The target was a rhodanese-like domain-containing protein from Fundicoccus ignavus, possibly a single domain of it, with this sequence: MQHLAYQATAPYQWIDMRSQTAFQAGHLKGALNLIPGNFKKYAGDLLQAKQPIALVLDADLENQLPELERQLDSQGFTQLAGYLLIADVPQADLQTQATITAADFINLPAGDFTLLDVRHPDEITRPAPEKQLQNIALEELAFNYERLQPGQTIYTLCGSGNRATAAASFLAVKGYQSVVIEGGMKAVQALNP

Its site was a mostly helical surface where a phenylalanine lay among acidic and other polar side chains. Design began from a 63-residue minibinder: MTLAELFAGPPDAHDYDRFREYMRALRREGADDAALREVFEEKRALYRSGRLRVSPGFAPTLR

The predicted pose of the binder on its target:
Amino acid sequence: MQHLAYQATAPYQWIDMRSQTAFQAGHLKGALNLIPGNFKKYAGDLLQAKQPIALVLDADLENQLPELERQLDSQGFTQLAGYLLIADVPQADLQTQATITAADFINLPAGDFTLLDVRHPDEITRPAPEKQLQNIALEELAFNYERLQPGQTIYTLCGSGNRATAAASFLAVKGYQSVVIEGGMKAVQALNP
Amino acid sequence: MTLAELFAGPPDAHDYDRFREYMRALRREGADDAALREVFEEKRALYRSGRLRVSPGFAPTLR
């Protein structure tokens, strides 16, 4: 897999495979956050197979490149251009992903927002808070996101935050204002066991 | 294969994964998000009219 020279105008589907916290702290503008396990599970639902893909990694993931390349090929992603290290991205081209604690979200007054739960209904054993809630599973988000009102802030929720960050990054590319609930339902349940 | 042909039989536990793979296959052939949304809305319309017994594609329908 080729280590790319950074080009701010490159027309790739940028897949940032770093942890949710690394992505939230600073990521290449327009990148989707899909940690390797989520890439395997959801890339086929979120990405356009005939458009070129490039990866954004940290040094810890560089030794996984052969496996990541095999996973891409097995899912029909034949236009892999290569990868960047996050250190290759100039500071001016980084942005942050807004987050909110579970406690601060629970105390948020009613307003112009949607709580988006991206868990699949079959995995829901504890319901999300009834705070302007919509449930759109992550694997359906690419074709159902227009059900979300574009002028609202979209608070994303999953079990632990990884899928919620994937969803937030997808929605940001589509022009939505997104905010990740830190720690997902695990954090929400800790407040009200 | 058409959406109606895919779901011609009675609802079963694999309907969700079957629909998910149908949509992934369309994406591999180059369908964009808008085209996929039209397919999802077709499934909903067929369900509402009684021409499909399988519910809309993201919710579980059977055990």

Nothing was measured experimentally; all structures and binding effects were computational predictions.

In the starting model, binder M23 on helix 2 and L36, R37 and F40 on helix 3 gathered around target F143. Three helix 2 arginines, R20, R24 and R27, engaged target D45, while binder Y16 met target H120 and E139. Binder D33 and R37 formed salt bridges with target K174 and E146, respectively. Each step edited the current lead, initially this design, and was compared with it.

Step 1, L36I, lowered predicted affinity. Both side chains reached target F143 from helix 3, but the binder shifted in the site. Isoleucine branches closer to the backbone than leucine, so the fit probably depended on shape as well as hydrophobicity.

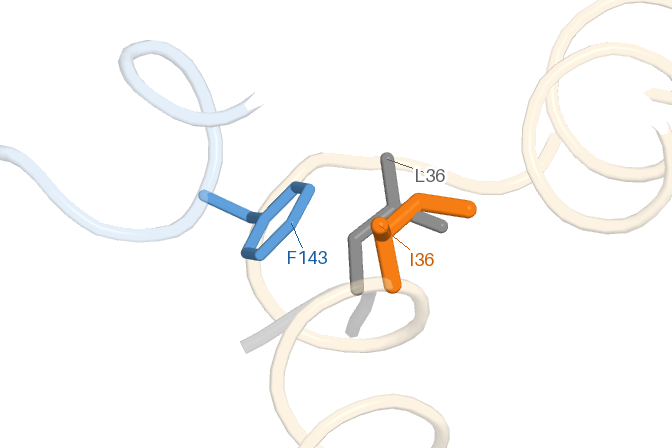
Binder edit L36I beside target F143, with the old side chain in gray, the new one in orange and the target in blue. These views use one predicted model apiece and draw its polar contacts as dashes; some don't hold up in repeat predictions, and the text doesn't count them.

In step 2, R20W was disfavored by the calculation. The arginine had formed a salt bridge with target D45, hydrogen-bonded to the K41 backbone and rested against E139. The variant could not be placed reliably, plausibly because a bulky, neutral ring cannot reproduce that polar network.

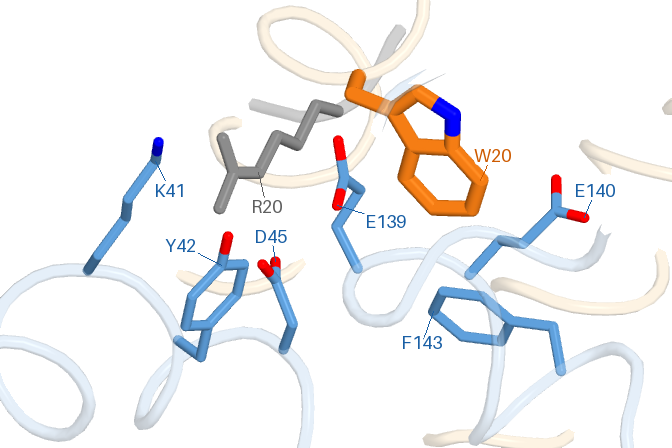
R20W with target K41, Y42, D45, E139, E140 and F143.

R28Y, in step 3, gave much lower predicted affinity. This helix 2 arginine had only grazed target A49, K50 and Q75, yet tyrosine left the binding geometry uncertain. Such light contacts did not explain so large a loss.

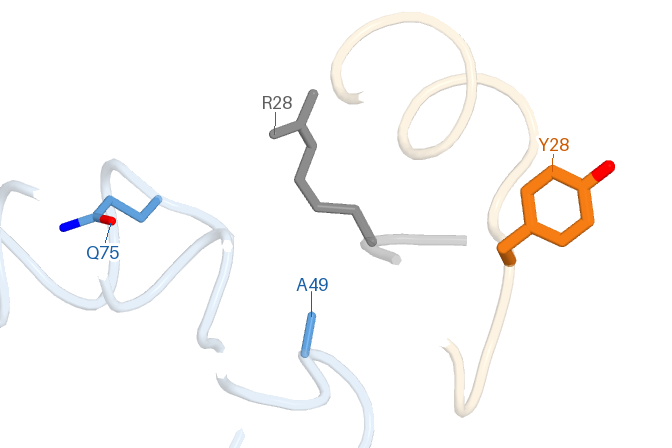
R28Y overlaid on the earlier pose, with target A49 and Q75.

Step 4 tried F19I, which the calculation strongly disfavored. Binder F19, on helix 2, had made only glancing contact with target F143, but no dependable complex emerged with isoleucine. The ring may have supported the binder side chains around F143.

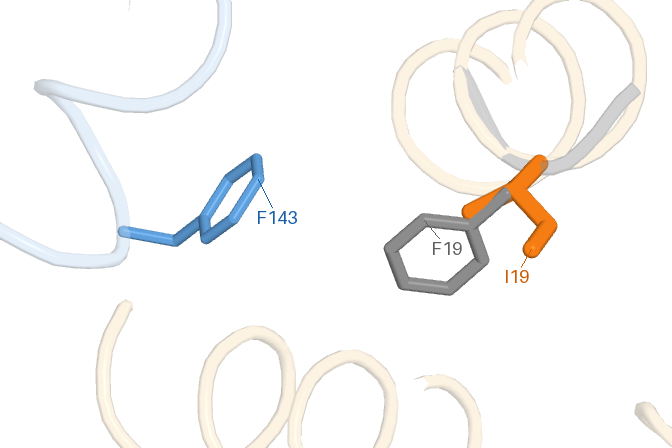
F19I next to target F143.

With T2D/E42D in step 5, predicted affinity was far lower. Neither binder T2, in a loop, nor E42, on helix 3, had held a consistent target contact, and the variant's placement was unreliable. Aspartate's poor helix propensity might have mattered at position 42, but the edits were not tested separately.

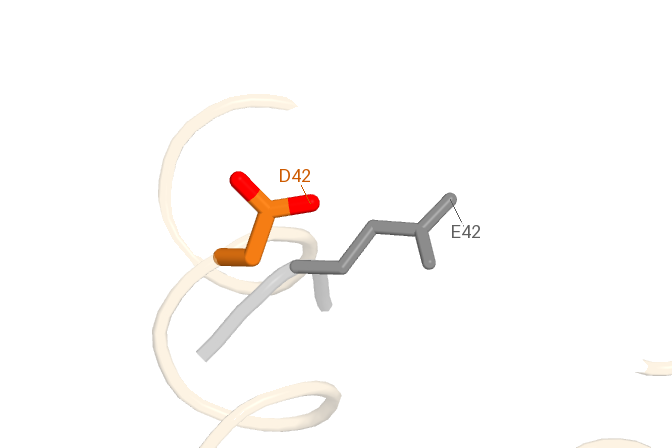
E42D overlaid on the earlier pose, with no target residue near enough to show.

Step 6 combined R27P/A31V and was heavily disfavored by the calculation. Binder R27 had hydrogen-bonded to the backbone of target D45, while loop residue A31 had brushed target Q48. The variant had no trustworthy binding mode. Proline cannot donate that bond and could have distorted helix 2, although valine may also have contributed.

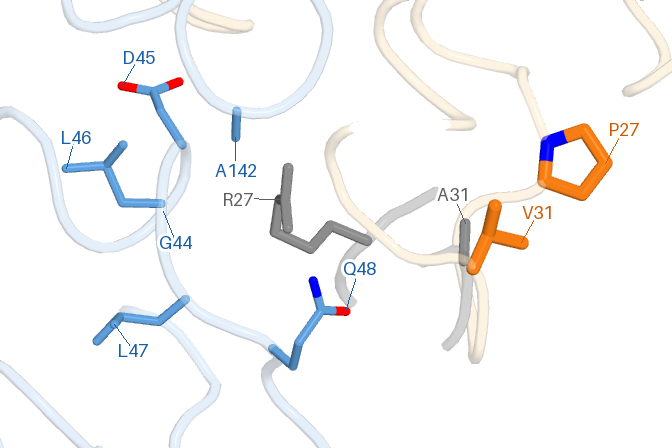
R27P/A31V overlaid on the earlier pose, with target G44, D45, L46, L47, Q48 and A142.

In step 7, Y16L/R37K sharply lowered predicted affinity. Binder Y16 had leaned on target H120 and E139 and hydrogen-bonded to the latter, while R37 had lain against target F143 and paired with E146. The model could no longer position the binder confidently. Leucine lacks the ring and hydroxyl, and lysine keeps the charge without arginine's flat guanidinium group, so either could have been responsible.

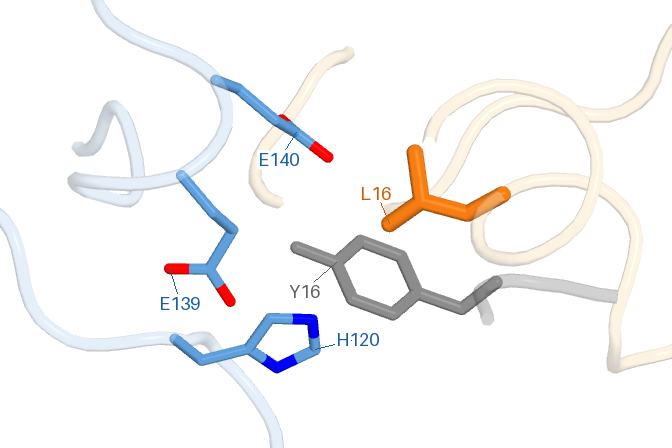
Y16L with target H120, E139 and E140.

E29Q/F40V was disfavored by the calculation in step 8. Binder position 29, on helix 2, skimmed target K50 before and after. At position 40, valine still met target F143 but lost N144, and the binder moved. The shorter side chain was a plausible, unisolated cause. The starting design remained the current lead.

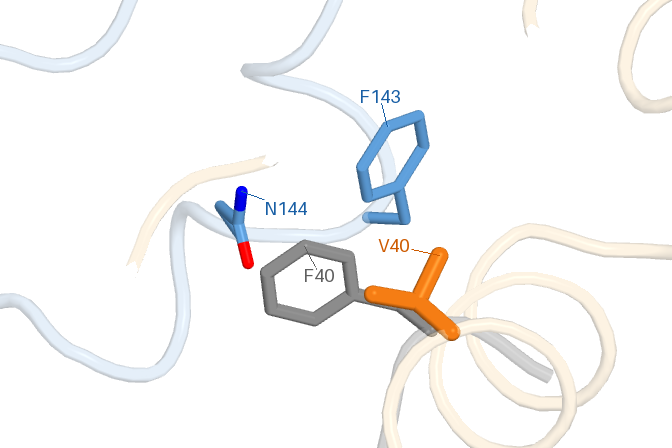
F40V beside target F143 and N144.

Step 9, R51A/R63E, gave higher predicted affinity and became the current lead. Neither loop position touched the target consistently, before or after, so contacts did not account for the gain. Reduced positive charge or altered loop behavior may have helped.

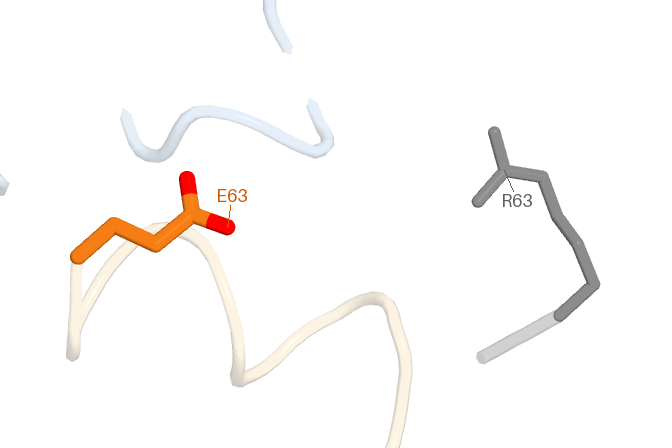
R63E with the old binder overlaid on the new pose and no target residue in range.

A13R/R53E, in step 10, was favored by the calculation and carried forward. These loop positions also lacked lasting target contacts in either form. Elsewhere, binder R24 gained packing against target D45, while Y16 stopped packing against target E139. The benefit was presumably indirect and could not be assigned to either edit.

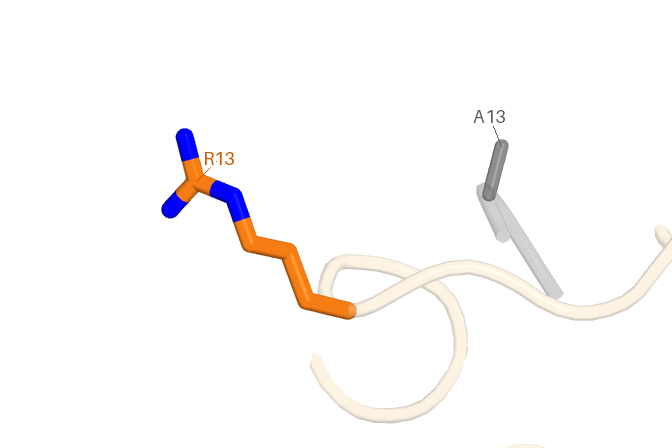
A13R with the old binder overlaid on the new pose and no target residue nearby.

Step 11 introduced R27L/D33V and left predicted affinity about the same. Leucine still lay against target D45, giving up the hydrogen bond there and the L47 contact, while its backbone bonded to that of target A49. On helix 3, valine lost aspartate's hydrogen bond to target Q48 and salt bridge with K174, only brushing A142, Y145 and K174. Binder Y16 also lost its bond to target E139, and R37 its contact with target F143. The contacts did not explain why this cost so little, and the current lead was kept.

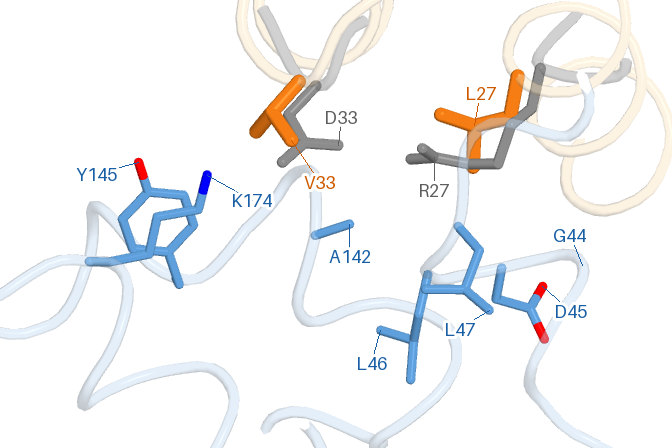
R27L/D33V with target G44, D45, L46, L47, A142, Y145 and K174.

With K43V in step 12, predicted affinity was higher, and the edit joined the current lead. Neither residue at this helix 3 position steadily engaged the target, and binder P60 lost its contact with target P121. Valine may have changed the binder's internal packing, but the interface offered no direct explanation.

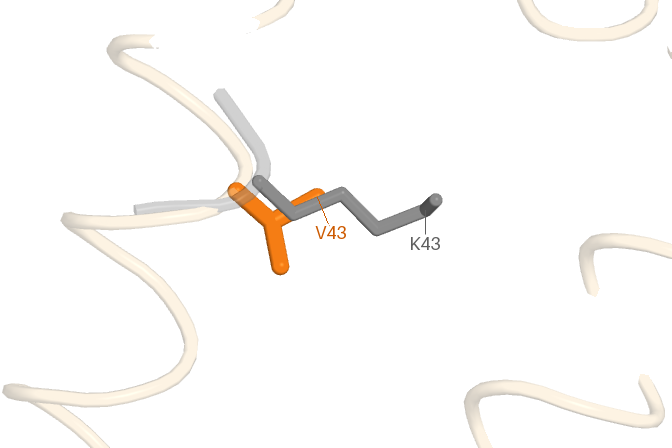
K43V, with no target residue close enough to draw.

Step 13, Y16W/M23A, was strongly disfavored by the calculation. Binder Y16 by then hydrogen-bonded to both target E139 and E140; tryptophan touched them and H120 but made neither bond. Alanine still met target F143, with much less surface than methionine. Binder R28 gained contacts with target Q75 and G76, while R27 and R37 lost packing on target L47 and E146, respectively. The missing hydroxyl, thinner cover over F143, or both could explain the drop.

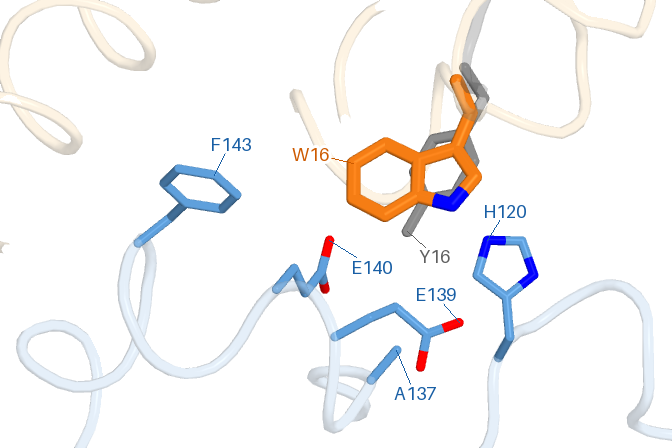
Y16W with target H120, A137, E139, E140 and F143.

In step 14, E29D/G30D made predicted affinity much lower. Both binder residues, where helix 2 gave way to a loop, had only marginal contact with target K50, and the variant could not be confidently positioned. Losing a flexible glycine or weakening the helix end may have disturbed the turn.

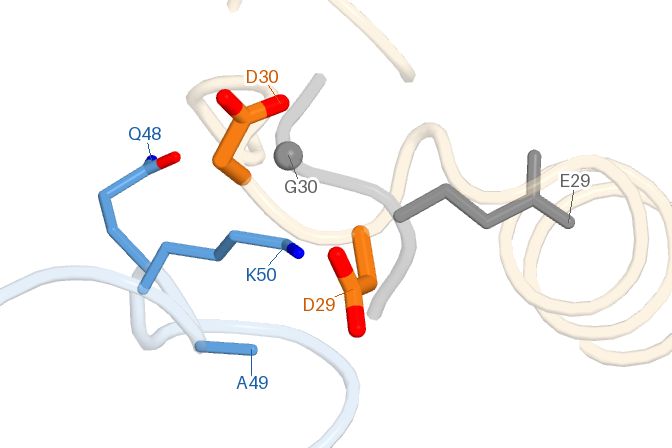
E29D/G30D overlaid on the earlier pose, with target Q48, A49 and K50.

F40Y/R44S, in step 15, was essentially neutral in the calculation and was not adopted. Tyrosine preserved the ring's contacts with target F143 and N144. Serine, also on helix 3, removed a hydrogen bond to N144 but also a positive charge near target R147, effects that may have cancelled. Binder P60 regained target P121, while R37 lost packing on target E146.

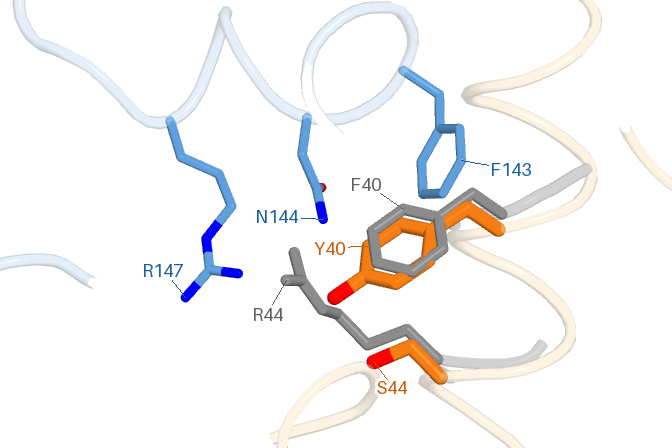
F40Y/R44S with target F143, N144 and R147.

Step 16 tried E53R/T61V, and predicted affinity was lower. The restored loop arginine had no stable target contact, like the glutamate it replaced. On helix 4, valine stayed against target E140 but lost threonine's hydrogen bond to it. Either that loss or the charge reversal could have mattered.

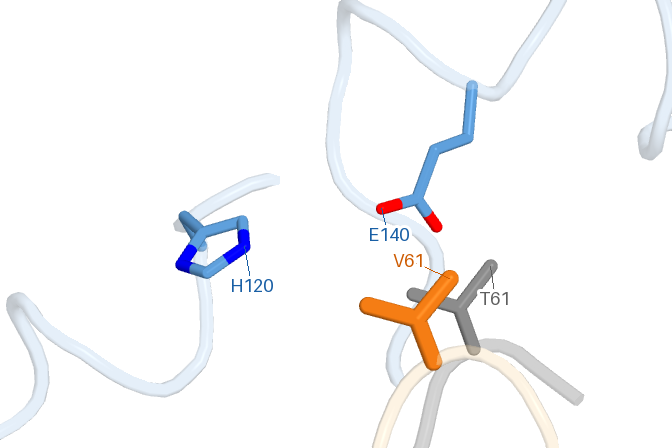
T61V beside target H120 and E140.

The best design was the one from step 12, carrying A13R/K43V/R51A/R53E/R63E, with a confidently modelled interface and far higher predicted affinity than the start: MTLAELFAGPPDRHDYDRFREYMRALRREGADDAALREVFEEVRALYRSGALEVSPGFAPTLE

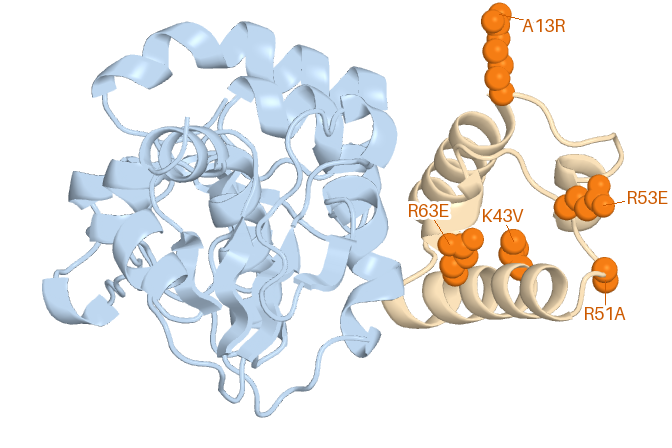
The final complex, with the target in pale blue, the binder in pale orange and side chains that differ from the start as orange spheres.

Overall, the predictions favored substantial hydrophobic cover for target F143, supplied by binder F19, M23 and F40, with leucine preferred over isoleucine at 36. Tyrosine was tolerated at 40 alongside R44S. Around this center, the favored design offered hydrogen-bond donors and complementary charges: R20, R24 and R27 for target D45 and the nearby backbone, R37 for target E146, and the hydroxyls of Y16 and T61 for the target's E139 and E140 patch. Binder D33 paired with target K174, although it and R27 could be replaced together by hydrophobic residues with little predicted change.

Every predicted gain came from positions without steady target contact, through edits that together made the binder less positive. The calculations therefore favored keeping the binding face while tuning the rest, and avoiding aromatics at 20 or 28 and isoleucine at 19. Less certainly, because these came in paired edits, they argued against smaller side chains around F143, loss of the two hydroxyls, proline in helix 2 and replacement of the glycine after it.